Side-chain preferences of a nanobody at the surface of a response regulator

The target is a response regulator, a type of protein that relays signals in two-component systems, and the sequence studied may represent a single domain of it. The binder is a nanobody (VHH) of 115 residues. All structures and binding effects described here are computed rather than measured.

Target sequence: MTRVMIVDDSEESRLLLKDFLLAHNHDVVGEASDGIEAIEKYYSIKPELIFLDLVMPNLDGLSVLKKIRSQDHSSKIIVITGNDDQNIFNECTKLGVLAFLIKPFNLNDVLDIIYFSNEITLMK

Starting nanobody sequence: QLQLVESGGGLVQAGGSMRLSCAASRNINNYVVGWHRQAPGKQRELVAKIYVNLIAYADSVKGRFTISRDNTKNTVYLQMNSLKVEDTAVYYCAAREYSTGEEYWGQGTQVTVSS

Residues are numbered sequentially along each chain, not by an antibody scheme. The site on the target includes the strand residues Ala99, Phe100 and Ile102, with helical surface running from Gln86 to Thr93 and from Asp109 to Glu119. Loops contribute Asp84, Val97, Leu98, Ile120 and Thr121, among others, so the surface mixes hydrophobic and acidic groups.

In the starting model, the nanobody's first binding loop, CDR1, lies by target Gln86, Phe89 and Ile102. CDR2 covers the region around target Leu98 and Phe116, and CDR3 meets target Asp109, Asp112 and Ile113. Each variant carries one substitution and is compared with the parent sequence, meaning the best design up to that point.

For N29Q, predicted binding to the target is steady. Asn29 in CDR1 rests against target Phe89, whereas glutamine, longer by one methylene, forms a hydrogen bond to target Gln86. Binder Tyr51 also gains contact with target Phe116. The old and new interactions appear to be of similar value, and the parent sequence is retained.

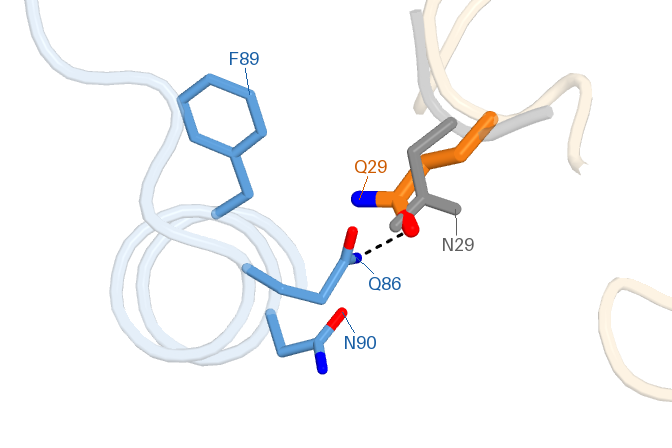
N29Q beside target Gln86, Phe89 and Asn90, with the old side chain in gray, the new one in orange and the target's residues in blue. Throughout, dashed lines are the polar contacts of just the one model drawn; the discussion ignores those that don't recur across predictions.

The I55W variant's computed affinity for the target is lower than that of the parent sequence. Ile55 in CDR2 only grazes target Phe116 and Ile120. With tryptophan there, the complex cannot be modelled reliably, so no new contacts can be described. The bulky indole may be hard to accommodate, although this is conjecture, and Ile55 stays.

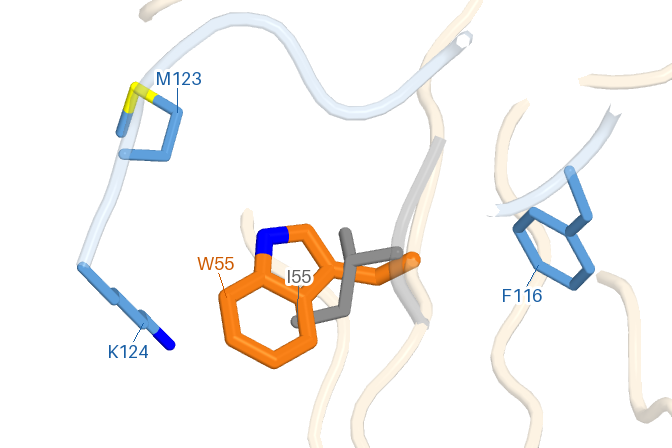
I55W with target Phe116, Met123 and Lys124.

The N53T variant is predicted to bind the target about as well as its parent. Asn53 in CDR2 hydrogen-bonds to the backbone of target Thr93 and Val97, and it both lies against target Leu98 and pairs with it backbone to backbone. Threonine keeps only the bond to Val97. A small polar residue seems sufficient, though the contacts do not explain why the losses cost so little. The substitution is not adopted.

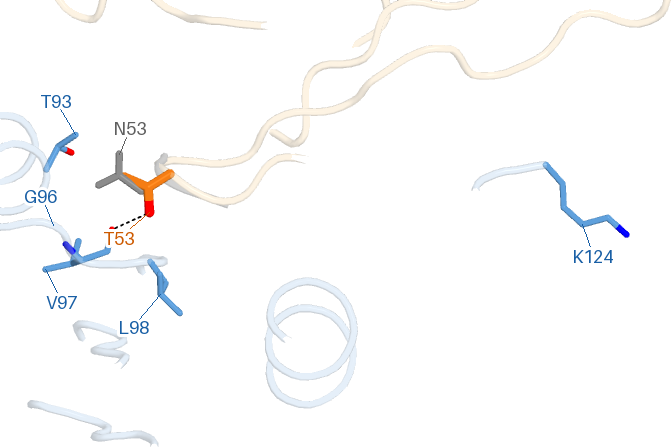
N53T with target Thr93, Gly96, Val97, Leu98 and Lys124.

Following N27S, the modelled complex shows essentially unchanged binding. Asn27 in CDR1 forms a hydrogen bond to target Gln86, while the shorter serine has no persistent partner on the target. That bond probably contributes little, as is common where water can satisfy the same groups. Asn27 remains.

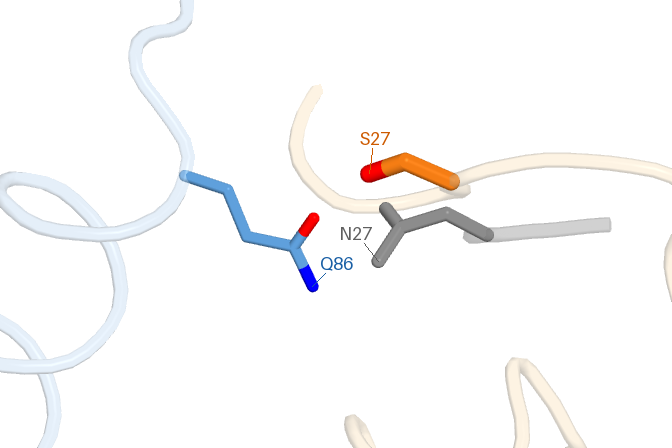
N27S beside target Gln86.

Given N30F, predicted binding rises sharply. Asn30 in CDR1 touches only target Ile102, but phenylalanine extends that contact to target Asp84, Phe89 and Phe100, and binder Tyr51 now also packs against Phe100. The likely explanation is that the ring covers a largely hydrophobic patch that a small amide leaves exposed, removing nonpolar surface from water on both partners. N30F enters the parent sequence.

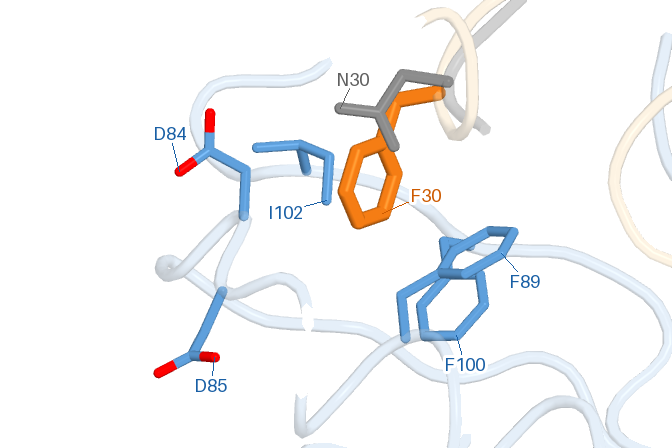
N30F with target Asp84, Asp85, Phe89, Phe100 and Ile102.

The E97R variant's grip on the target is predicted to be tighter than before. Glu97 in CDR3 makes no lasting contact with the target, whereas arginine forms a salt bridge with target Asp84. The backbone of binder Ser99 also gains hydrogen bonds to target Asn106 and Asp109. Exchanging a negative charge for a long, positive side chain plausibly suits this acidic surface. E97R is carried forward alongside N30F.

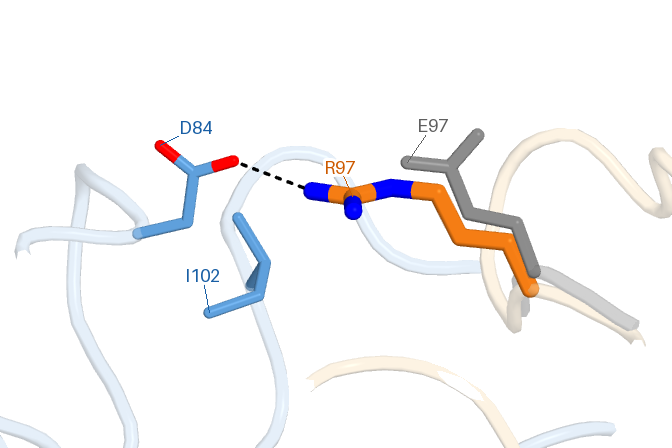
E97R beside target Asp84 and Ile102.

For I50L, computed binding is lower. Ile50 in CDR2 has only marginal contact with target Phe116, and leucine has no stable contact, yet the nanobody shifts on the target. Binder Phe30 leaves target Phe100 and Ile102 and picks up Gln86. Binder Lys49 trades its contact with target Phe116 for a salt bridge to Asp112, and binder Tyr51 gains a hydrogen bond to target Asp109. Isoleucine may therefore help to position the binding loops, with the new polar interactions failing to repay the lost hydrophobic packing. Ile50 is kept.

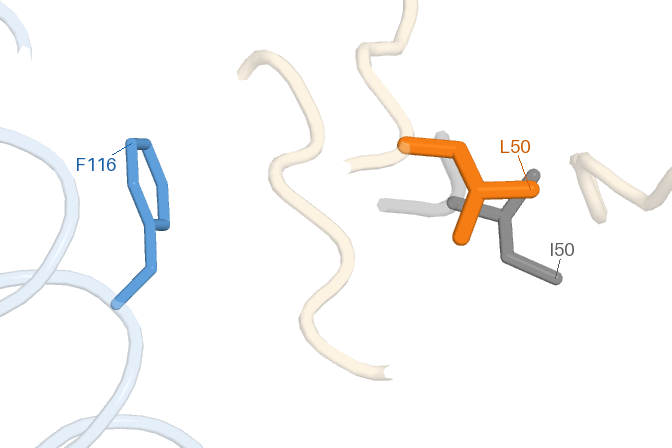
I50L beside target Phe116.

The Y98L variant's predicted affinity is far lower than that of the parent sequence. Tyr98 in CDR3 lies across target Asp109, Asp112 and Ile113 and forms a hydrogen bond to Asp112. Leucine still touches Asp109 and Ile113 but loses Asp112 entirely, and the backbone bonds from binder Ser99 to target Asn106 and Asp109 disappear. The penalty may thus combine the loss of a polar anchor with a disturbance of the neighbouring backbone. The variant is set aside.

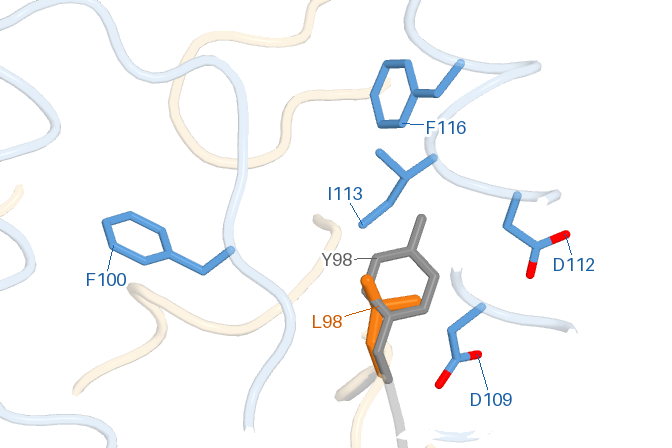
Y98L with target Phe100, Asp109, Asp112, Ile113 and Phe116.

The L54M variant is expected to bind the target better. In the current parent, Leu54 in CDR2 sits among target Leu98, Ala99, Phe116 and Ser117. Methionine preserves these contacts and also reaches target Ile120, which leucine touches in the starting model but not in this background. A longer, unbranched side chain probably adapts more easily to this mostly nonpolar surface. L54M joins N30F and E97R in the parent sequence.

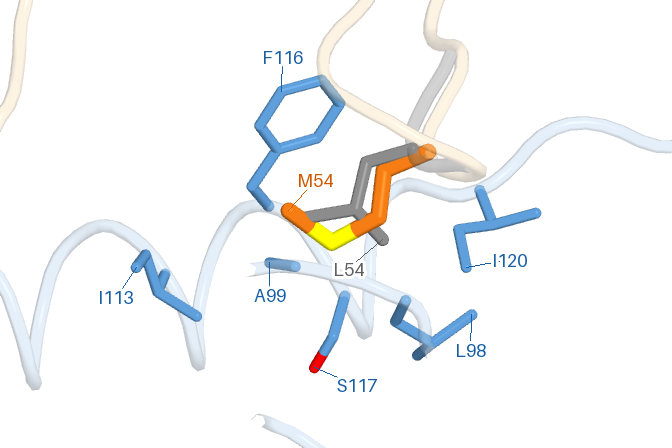
L54M with target Leu98, Ala99, Ile113, Phe116, Ser117 and Ile120.

Following N53Y, the complex shows impaired binding in the prediction. Tyrosine retains the hydrogen bonds to the backbone of target Thr93 and Leu98, but gives up the one to Val97 and leans on Thr93 instead of Leu98. Binder Val52 loses contact with target Phe89 and Thr93, and the backbone bond between binder Ile55 and target Thr121 breaks, although binder Met54 gains target Ile113. Since threonine is tolerated here with few contacts, disruption of the neighbouring residues by a large ring is a plausible cause. Asn53 stays.

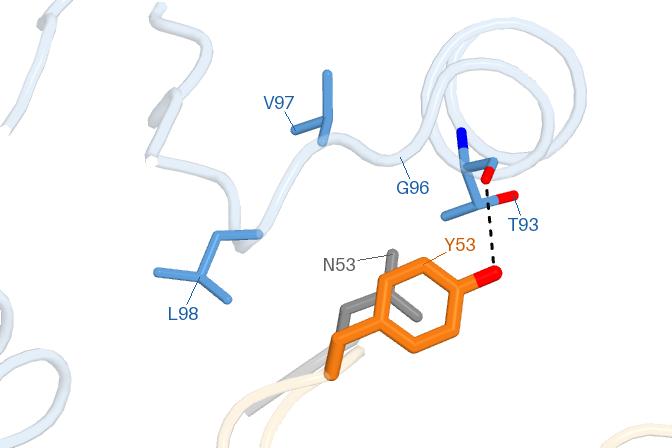
N53Y with target Thr93, Gly96, Val97 and Leu98.

Given Y98F, modelled binding drops. Phenylalanine keeps the ring against target Asp109 and Ile113, but neither hydrogen-bonds to Asp112 nor packs against it. Because the two side chains differ only by a hydroxyl, the comparison suggests that this group and its link to the target carboxylate make a real contribution. Tyr98 is retained.

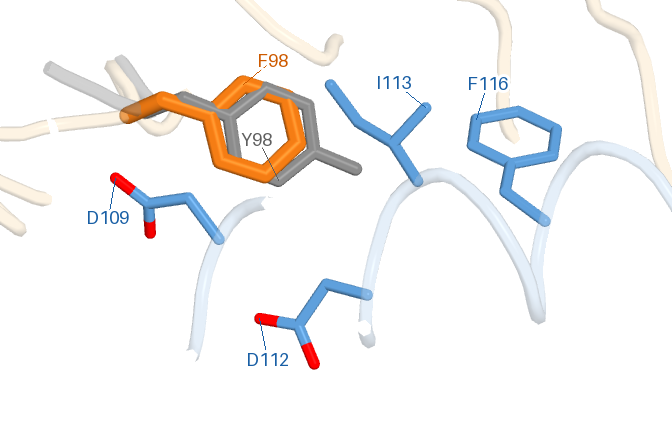
Y98F with target Asp109, Asp112, Ile113 and Phe116.

The S99N variant's predicted grip is no tighter or looser than before. Ser99 in CDR3 brushes target Ile102, Pro104 and Asp109, while asparagine settles against Ile102. Placing a polar amide on an aliphatic side chain presumably offers little benefit, and the parent sequence is unchanged.

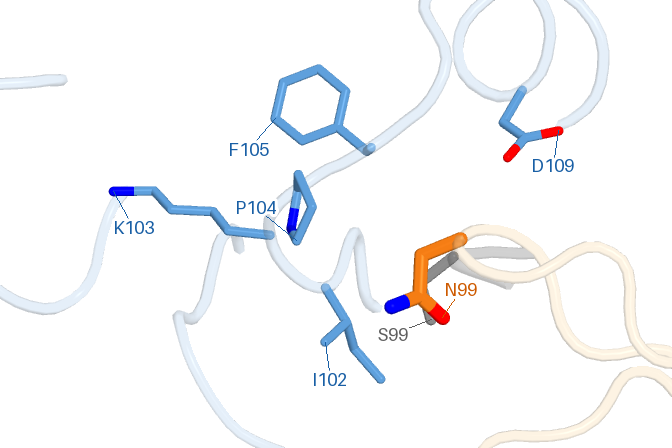
S99N with target Ile102, Lys103, Pro104, Phe105 and Asp109.

For F30S, predicted binding is far lower. The substitution removes the CDR1 ring that spans target Asp84, Phe89, Phe100 and Ile102, and no dependable bound arrangement emerges for serine. Its contacts are therefore unknown, but the result agrees with the earlier comparison with asparagine: small polar residues appear to be poor partners for this patch. Phe30 remains.

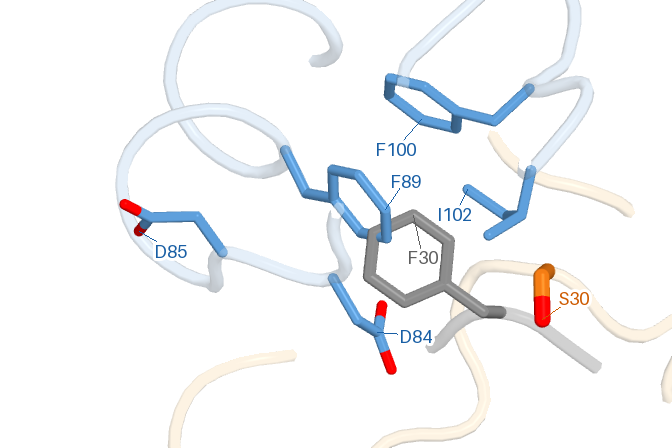
F30S with target Asp84, Asp85, Phe89, Phe100 and Ile102.

The A56S variant's computed affinity is about the same as that of the parent sequence. Ala56 in CDR2 touches target Phe116 and Glu119, and serine keeps only Phe116. Either small side chain seems to fit, which suggests that the contact with Glu119 matters little. The substitution is not carried forward.

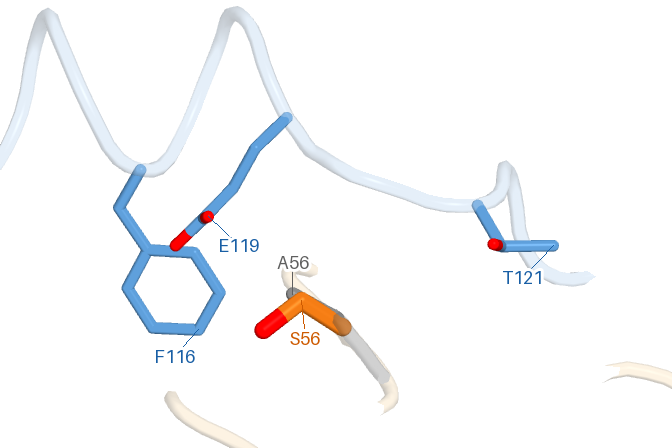
A56S with target Phe116, Glu119 and Thr121.

The Y98I variant is predicted to bind the target worse. Of the tyrosine's partners, isoleucine retains target Ile113 but loses Asp109 and Asp112, while binder Met54 gains contact with Ile113. Leucine, phenylalanine and isoleucine all forfeit the hydrogen bond to Asp112, which may be their shared weakness. Their own contacts do not explain why leucine, tried in an earlier parent, suffers most. Tyr98 again stays.

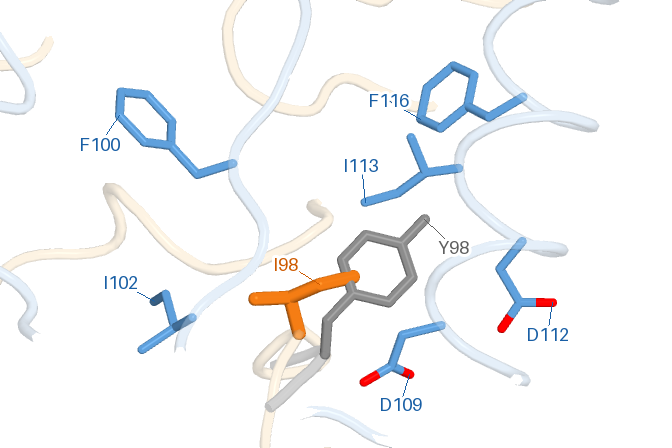
Y98I with target Phe100, Ile102, Asp109, Asp112, Ile113 and Phe116.

Following Y57M, the complex shows much the same computed binding. Tyr57 in CDR2 rests on target Thr121, whereas methionine makes no consistent contact with the target. The ring appears to add little at this position, and the parent sequence stands.

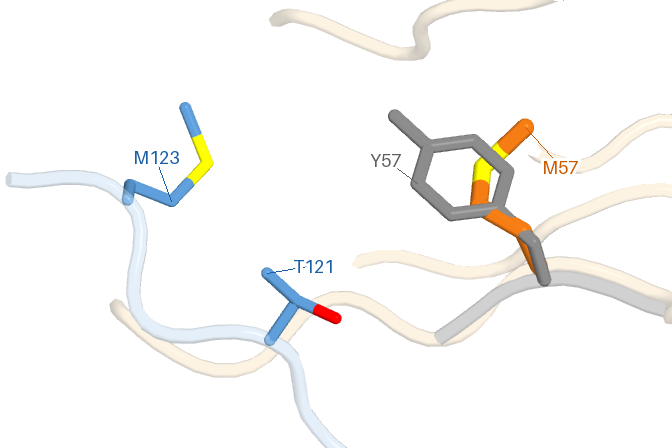
Y57M beside target Thr121 and Met123.

Given Y57N, predicted binding stays level. Asparagine likewise loses the contact with target Thr121. That both a flexible nonpolar residue and a small polar one can replace the tyrosine supports the view that this contact is peripheral. Tyr57 is left in place.

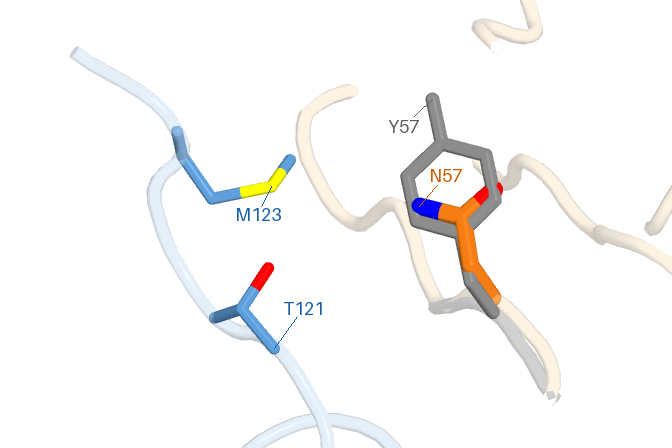
Y57N beside target Thr121 and Met123.

The best design overall combines N30F, E97R and L54M. Its predicted binding is far better than that of the starting nanobody, and its interface is modelled with confidence.

Final nanobody sequence: QLQLVESGGGLVQAGGSMRLSCAASRNINFYVVGWHRQAPGKQRELVAKIYVNMIAYADSVKGRFTISRDNTKNTVYLQMNSLKVEDTAVYYCAARRYSTGEEYWGQGTQVTVSS

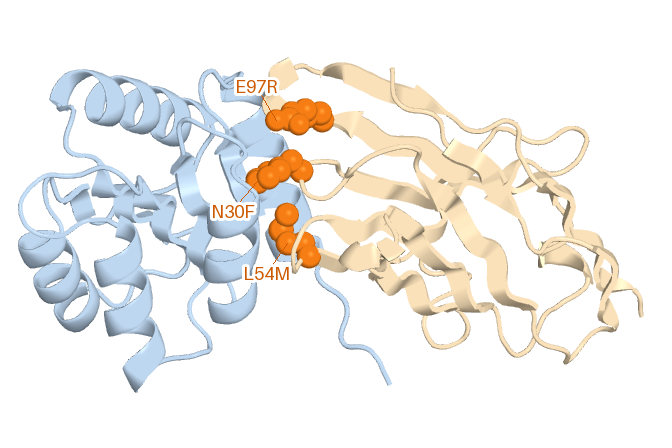
The whole final complex, with the target in pale blue, the binder in pale orange and the side chains changed by N30F, L54M and E97R as orange spheres.

The predictions favor a binder that covers this target's hydrophobic surface while engaging the acidic residues around it. The largest effects belong to binder positions 30 and 98. Position 30 is best served, among the residues tried, by phenylalanine against target Phe89, Phe100 and Ile102, and position 98 by tyrosine, which both packs against target Ile113 and hydrogen-bonds to Asp112. Further predicted gains come from arginine at binder position 97, facing target Asp84, and from flexible, nonpolar methionine at position 54, reaching from target Leu98 to Phe116 and Ile120. Binder position 53 suits a small polar residue that can bond to the target backbone, while positions 27, 29, 56, 57 and 99 accept the alternatives tried with little predicted effect.

The predictions disfavor small polar residues at binder position 30, purely nonpolar replacements for the tyrosine at 98, and bulky aromatic rings at 53 or 55. They also favor keeping isoleucine at position 50, where even its isomer leucine shifts the modelled nanobody and draws its Phe30 away from target Phe100 and Ile102.